# Recognition of an Smr domain by a nanobody

The target was an Smr domain protein from Bacillota, and the sequence used may represent one domain of it. The binding site consisted of a loop bearing a phenylalanine and the neighbouring strands, where aliphatic side chains lay among charged ones.

Target sequence: MNRKGGMTMIRYVTAQQVEIDIHEMKREQAKKYLERFLSSANGNVREVTVIHGFSGGTVLRDMVQKGLKHHRIKAKLRSFNPGITILELN

Starting nanobody (VHH): EVQLVESGGRLVRTGGSLRLSCAASGDIPSIDVMGWFRQAPGKEREVVAEIFSESGTTWHADFVKGRFTISRDNAKNTVYLQMNSLKPEDTAVYYCAAMVEVTGGEFQEHWGQGTQVTVSS

The predicted pose of the binder on its target:
């Protein structure tokens, strides 16, 4: 569920690096959101930091790490921060 | 085995800069990611920044973005933490850590002994 008026779930850190915050979303909503982003992302985007959290359960983390599949994803990097997953894109 | 040795921690003034170093030795190819953690008195250890061995991809915690930068010298198997605009709340023991892939696809954390950073007002 997106908020209007001053907060975005997507932040372009650079033209190649994006942060996407899904931690308040339900699993199926978050999965579809990420799939849509990946399908429409500019070819210049090489890295996506997915902020999914872990303190309220691991459902989102498991979805991103194990359930999310997309042809743009080259690798899923295991971070020391359990609340994020870093996606390297083709 | 992997061994990590930190250096560079010392007393600095608010607004100052400091560079921490972490030299890695041993089974370098098994290291997946290296990072810096910190632990202030009475607080839980927290991740500050990390750098991935294969890609060189970095990540920084929000509380240090724009002030701290992790980097690597591949020739020396050394990871650095450049710390700028230091604040008293950055006072902590800073630990170098590595995530090492072991047999069976499991991962094991290796830790340095820590280096004290003290930021005075």
């Amino acid at each position: 569920m997106n908020r209007k008026g001053g907060m975005t779930m997507i932040r372009y850190v650079t033209a190649q690096q994006v942060e996407i915050d899904i931690h308040e979303m339900k699993r199926e909503q978050a999965k579809k959101y990420l799939e849509r982003f990946l399908s429409s992302a500019n070819g210049n985007v090489r890295e996506v930091t997915v902020i999914h959290g872990f303190s309220g359960g691991t459902v989102l983390r498991d979805m991103v790490q194990k359930g999310l599949k997309h042809h743009r994803i080259k690798a899923k990097l295991r971070s020391f921060n359990p609340g994020i997953t870093i996606l390297e894109l083709n | 085995e992997v061994q990590l040795v930190e250096s560079g921690g010392r007393l600095v003034r608010t607004g100052g800069s400091l560079r921490l170093s972490c030299a890695a030795s041993g089974d370098i190819p098994s290291i997946d990611v290296m990072g810096w953690f910190r632990q202030a008195p009475g607080k839980e250890r927290e991740v500050v920044a990390e750098i991935f061995s294969e890609s060189g991809t970095t990540w920084h915690a929000d509380f240090v973005k724009g002030r701290f930068t992790i980097s690597r010298d591949n020739a020396k198997n050394t990871v650095y933490l450049q710390m700028n605009s230091l604040k008293p709340e950055d006072t902590a023991v800073y630990y170098c850590a590595a995530m090492v892939e072991v047999t069976g696809g499991e991962f094991q954390e290796h830790w340095g002994q820590g280096t004290q950073v003290t930021v005075s007002s």

Residues are numbered sequentially along each chain, not by an antibody scheme. All structures and binding outcomes described here came from computation, and none was measured.

In the starting model, side chains from the nanobody's framework and all three CDRs gathered around F80 in the target's R78–N81 loop. CDR2 extended over the target's strands at L77, I84, I86 and E88. Each variant was made from, and compared with, the best design so far, called the reference.

## CDR2 where loop meets strand

W59->G, in CDR2, ranked lower than the starting design. The tryptophan had rested against target N81 and I84, and with glycine the complex could not be modelled reliably. Removing the side chain probably left this junction of loop and strand uncovered.

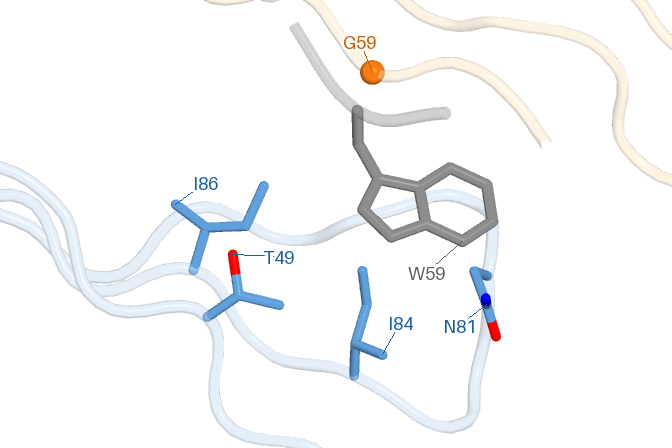
W59->G near target T49, N81, I84 and I86, with the old side chain in gray, the new residue in orange and target residues in blue. The close-ups each come from a single predicted structure, whose polar contacts are dashed; the discussion ignores those that don't recur across predictions.

F52->L, also in CDR2, was strongly disfavored by the calculation. The phenylalanine had spanned target L77, R78, S79 and I86, whereas the variant found no convincing placement. Leucine is also hydrophobic, so the result suggested a need for a broad, flat ring.

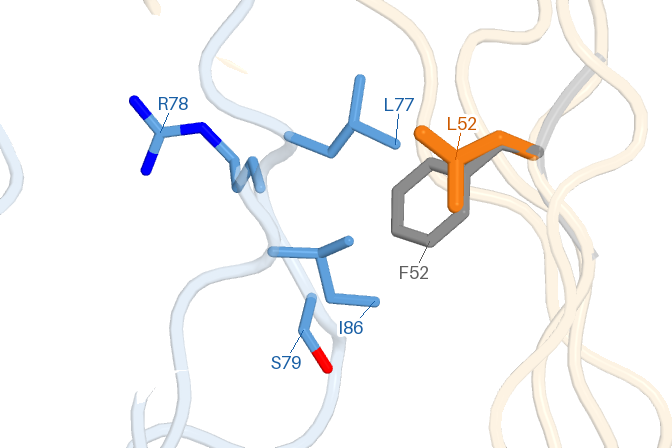
F52->L, laid onto the reference pose, beside target L77, R78, S79 and I86.

The paired CDR2 mutations E50->D and F52->W ranked higher, and this variant became the reference. The shorter aspartate kept the hydrogen bonds to target S79 and the F80 backbone, although it no longer pressed against S79. Tryptophan retained the phenylalanine's contacts and added a hydrogen bond to the backbone of target R78, something its ring NH makes possible. That bond was a plausible contributor, but neither mutation was tested alone.

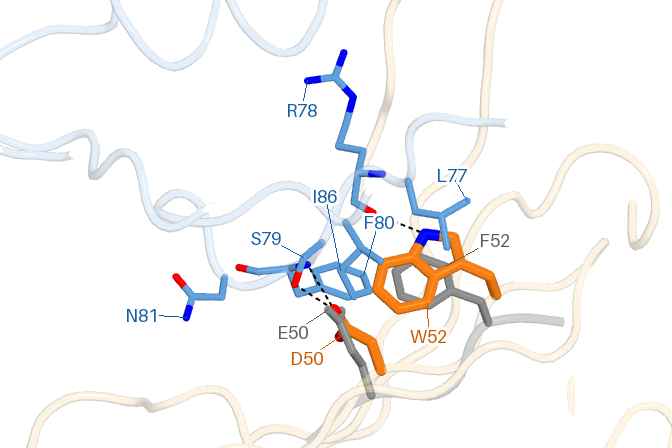
E50->D and F52->W along target residues L77 to N81 and I86.

## CDR3 beside target F80

The predicted effect of E109->L in CDR3 was negative. Both glutamate and leucine lay against target F80, so the contacts did not explain the difference. Proximity to an aromatic ring was not enough to make the more hydrophobic residue preferable.

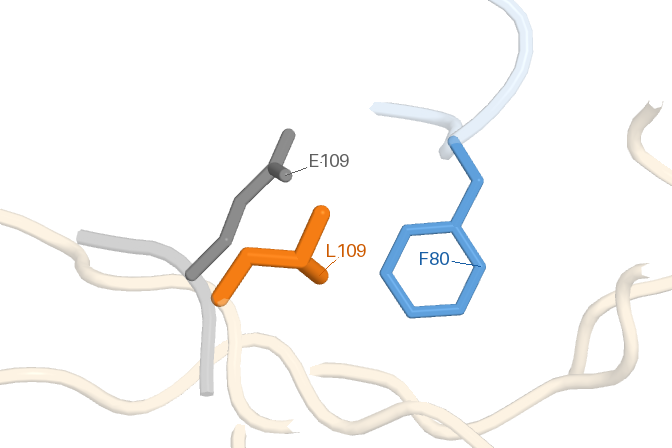
E109->L next to target F80.

## The CDR2 turn and target E88

S55->N ranked below the reference. Asparagine preserved the serine's hydrogen bond to target E88, but the binder's nearby T57 lost its own bond to that glutamate. The longer amide may have disturbed an arrangement in which small hydroxyl side chains shared the carboxylate.

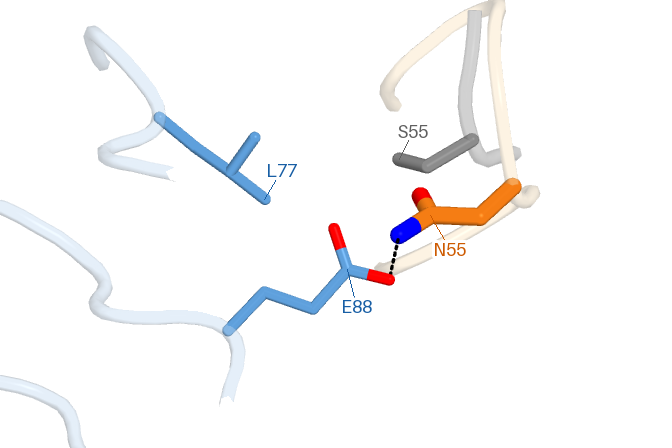
S55->N with target L77 and E88.

T57->R ranked far lower. Threonine had touched target L77 while hydrogen bonding to E88, and the arginine variant yielded no dependable model. A positive charge might seem suited to a neighbouring glutamate, but this long, strongly solvated side chain was probably a poor fit for the partly nonpolar surface.

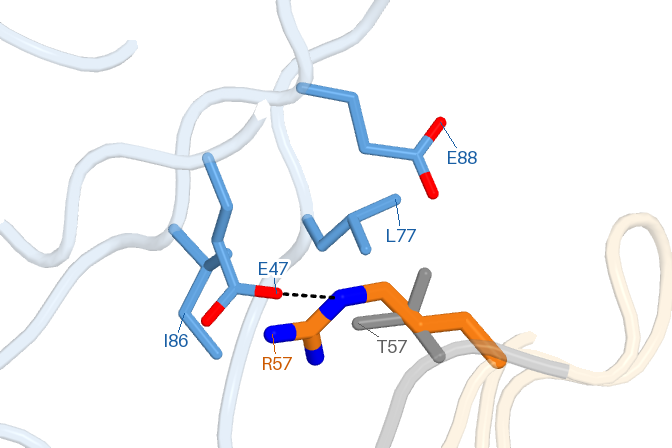
T57->R among target E47, L77, I86 and E88.

## CDR1 and the pocket for target F80

The calculation disfavored G35->S in CDR1. Glycine had only grazed target F80, and serine made fuller contact, but binder D50 lost its packing against the same residue. A salt bridge also appeared between binder D62 and target R11. One reading was that glycine left room that F80 needed to settle into the pocket.

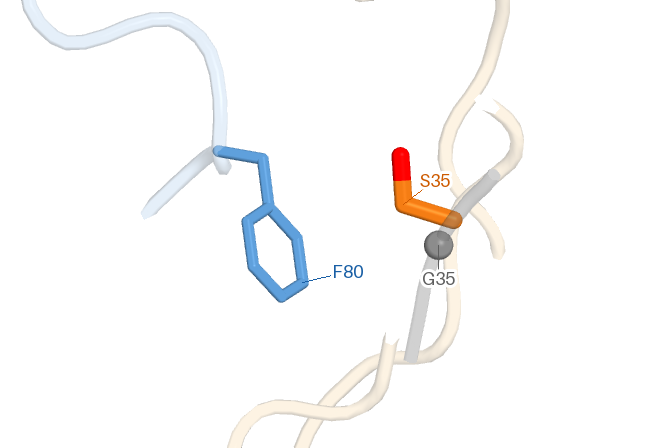
G35->S beside target F80.

V33->N in CDR1, combined with the reversion D50->E, also ranked lower. Asparagine kept the valine's contact with target F80 and hydrogen bonded to the R78 backbone, while glutamate maintained the bonds to target S79 and F80. The salt bridge from binder D62 to target R11 appeared again, but binder S55 lost its bond to target E88, and binder W59 its contact with target N81. These losses may have outweighed the gains, although the cost could not be assigned to either mutation.

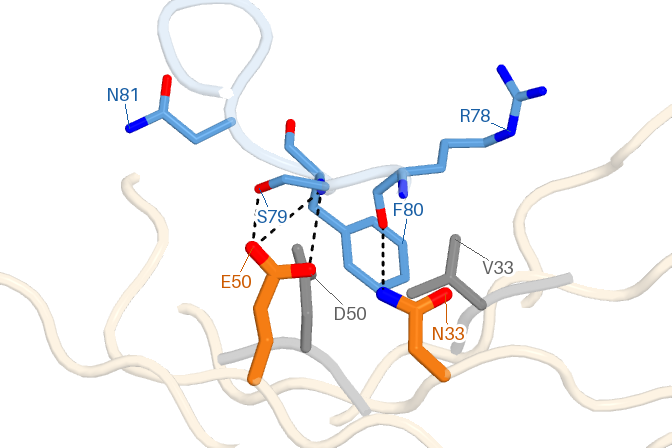
V33->N and D50->E around target R78, S79, F80 and N81.

## The flanks of the site

Together, W59->K in CDR2 and F107->L in CDR3 had a large negative predicted effect. In the reference, the tryptophan covered target N81, I84 and I86, and the phenylalanine leaned on target R78. With both rings gone, no credible complex emerged. The earlier glycine variant made the loss of W59 a likely factor, but the role of F107 remained unresolved.

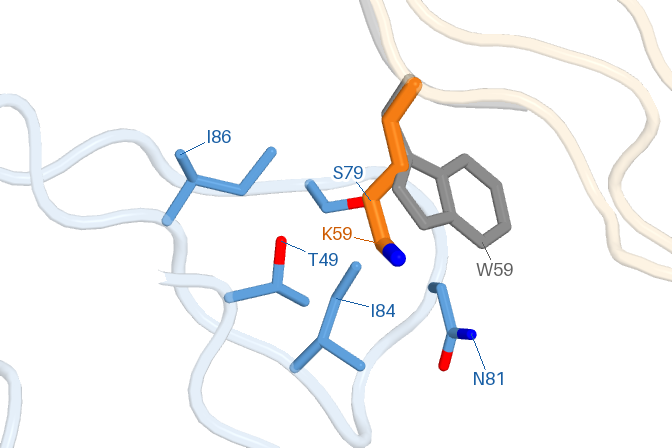
W59->K, laid onto the reference pose, with target T49, S79, N81, I84 and I86.

S55->D in CDR2 was heavily disfavored. The serine had hydrogen bonded to target E88, and the variant could not be placed with confidence. Aspartate ordinarily cannot donate such a bond and would bring a negative charge next to the glutamate. Repulsion could explain why it fared worse than the similarly sized, neutral asparagine.

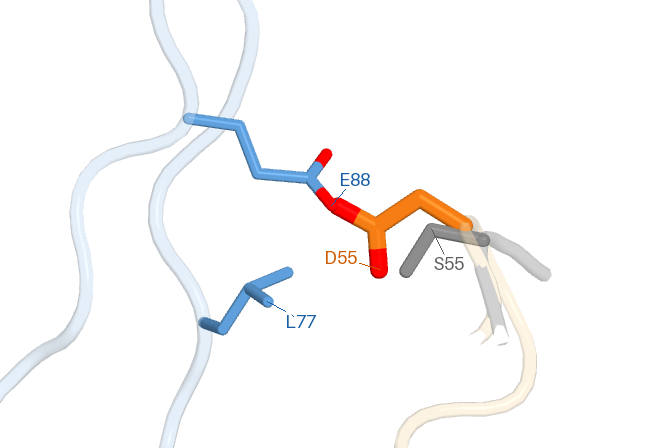
S55->D, laid onto the reference pose, near target L77 and E88.

## CDR1 and the loop backbone

V33->R ranked higher and was carried forward with D50 and W52. Valine had contacted only target F80. Arginine kept that contact, lay alongside target R78 and hydrogen bonded to its backbone. In CDR3, meanwhile, M99 lost contact with target R78 and E109 with target F80.

Arginines can lie together despite their like charges, and here the long side chain appeared to combine packing with hydrogen bonding. Asparagine had made a bond to the same backbone in a lower-ranking double mutant, so the bond alone did not guarantee a gain.

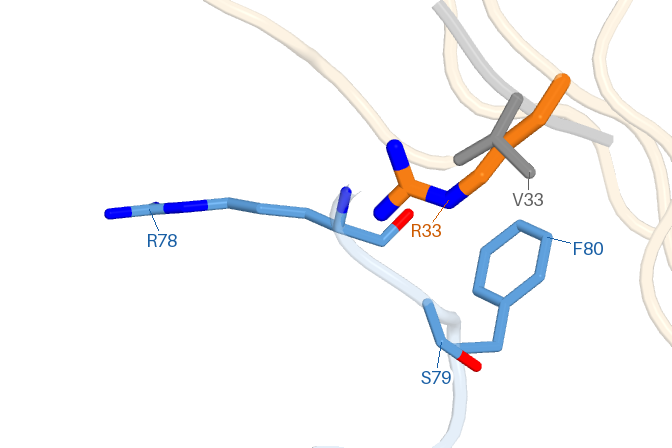
V33->R with target R78, S79 and F80.

## The strand surface around target L77 and I86

T57->E in CDR2 ranked far below the new reference. Threonine had contacted target L77 and I86 and hydrogen bonded to E88, while glutamate gave no trustworthy binding geometry. Its carboxylate would have faced hydrophobic side chains bordered by target E47 and E88, probably incurring both desolvation and repulsion.

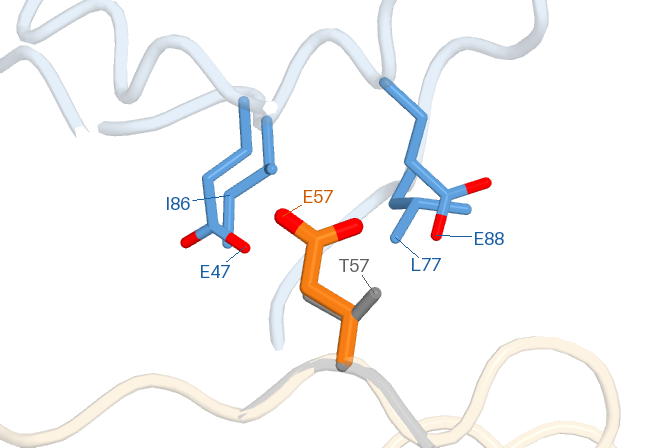
T57->E, laid onto the reference pose, among target E47, L77, I86 and E88.

T57->I was favored by the calculation and joined the reference. Isoleucine kept the contacts with target L77 and I86 and also fitted against E47 and E88. The threonine's hydrogen bond to E88 disappeared, as did that of binder S55. Isoleucine shares threonine's branched shape but offers more nonpolar surface, and the broader packing apparently outweighed these bonds. Exposed hydrogen bonds often contribute little because water can replace them.

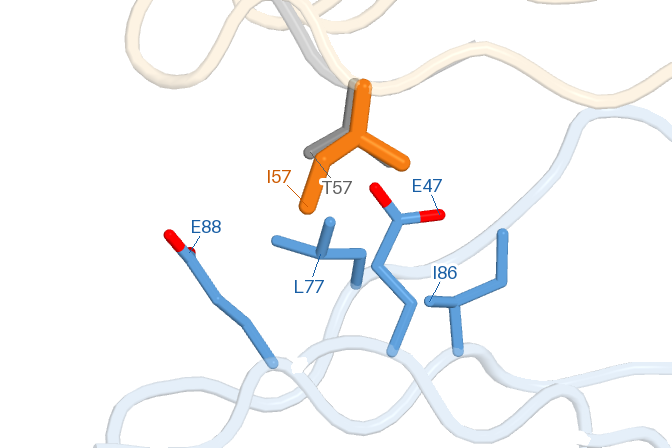
T57->I among target E47, L77, I86 and E88.

## CDR1 and CDR2 across loop and strands

R33->L in CDR1 had a negative predicted effect. Leucine still touched target S79 and F80, as arginine did in this reference, but it neither lay against R78 nor bonded to its backbone. Binder E109 regained contact with target F80, while binder D50 lost its packing against target S79. Hydrophobic contact alone seemed unable to replace the arginine's hold on R78.

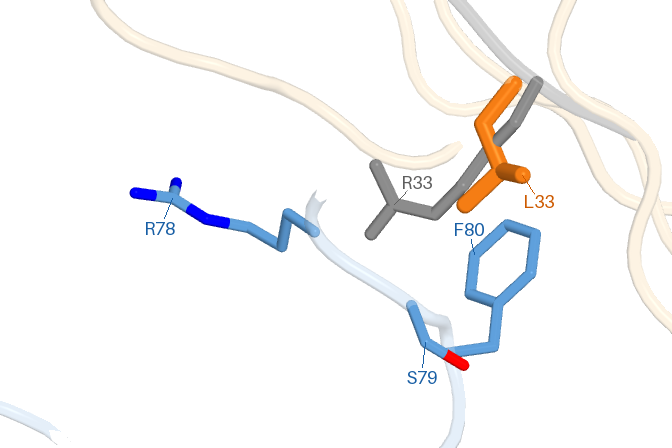
R33->L with target R78, S79 and F80.

With I57->H in CDR2, the design ranked far lower. Isoleucine had nestled among target E47, L77, I86 and E88, and histidine left the binding mode uncertain. Its flat, polar ring probably matched this surface poorly. Of the residues tried here, only the compact, beta-branched threonine and isoleucine supported a well-defined complex.

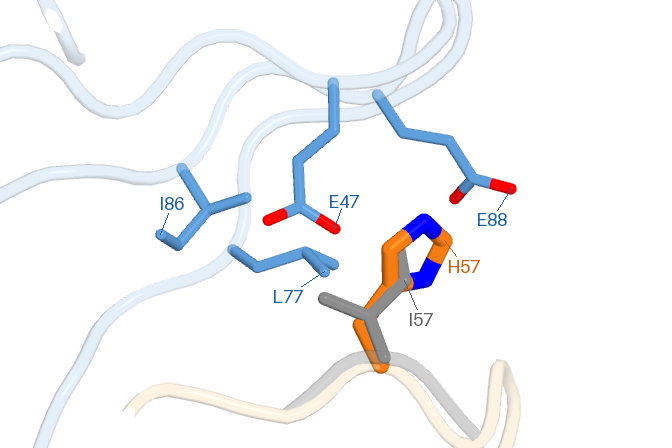
I57->H among target E47, L77, I86 and E88.

The calculation strongly disfavored R33->K in CDR1. Arginine had run along target R78, S79 and F80 and bonded to the R78 backbone, but lysine produced no reliable complex. Positive charge was therefore unlikely to account for arginine's advantage. Lysine lacks the flat guanidinium group and may have brought a charge near target R78 without compensating interactions, which would also explain why neutral leucine cost less.

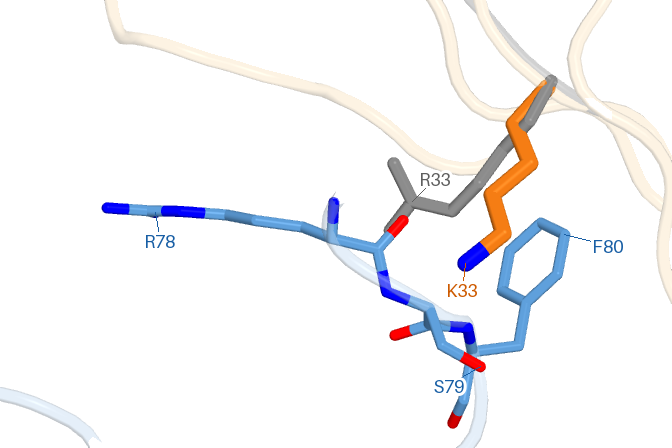
R33->K, laid onto the reference pose, with target R78, S79 and F80.

P29->S, also in CDR1, ranked about level with the reference and was not retained. Neither proline nor serine made persistent contact with the target, consistent with a position outside the interface.

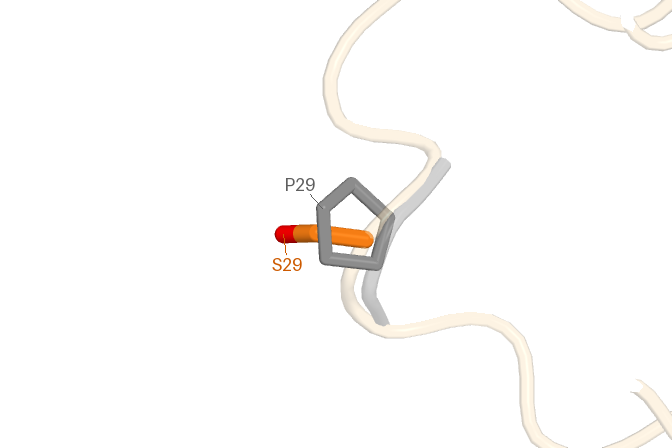
P29->S, with no target residue close enough to be drawn.

## The assembled interface

The best design carried V33->R, E50->D, F52->W and T57->I. It ranked far higher than the starting nanobody, and its interface was predicted with confidence.

Final sequence: EVQLVESGGRLVRTGGSLRLSCAASGDIPSIDRMGWFRQAPGKEREVVADIWSESGITWHADFVKGRFTISRDNAKNTVYLQMNSLKPEDTAVYYCAAMVEVTGGEFQEHWGQGTQVTVSS

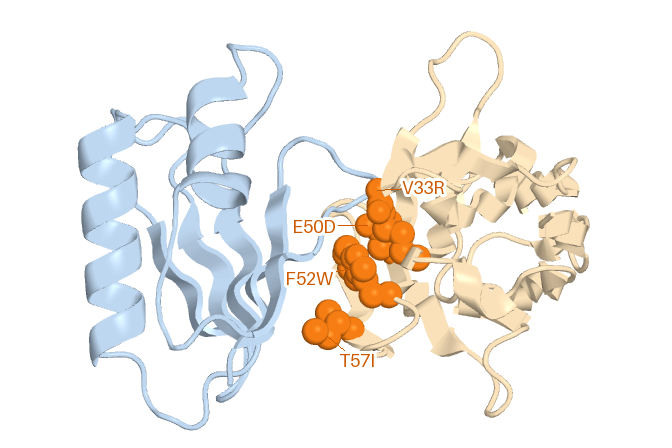
The whole final complex, with the target in pale blue, the binder in pale orange and the side chains that differ from the start as orange spheres.

The predictions favored a binder that enclosed target F80 and hydrogen bonded to the loop carrying it. Binder F37, V47, A97 and M99 lined the pocket, although none was varied. Arginine at 33 and tryptophan at 52 each combined packing with a bond to the backbone of target R78. Aspartate at 50, favored together with that tryptophan, bonded to target S79 and the F80 backbone. Farther out, binder K65, also unvaried, formed a salt bridge with target E19 while lying near the like charge of target R11.

On the strands, the preference was for nonpolar side chains of suitable shape: isoleucine at binder position 57 over target L77 and I86, and tryptophan at 59 over target N81 and I84. Glycine at 35, serine at 55 and glutamate at 109 each outranked the replacements tried. The changes to avoid in the binder, by these calculations, were loss of the aromatic rings at 52 or 59, acidic residues at 55 or 57 near target E88, arginine or histidine at 57, and leucine or especially lysine in place of arginine at 33.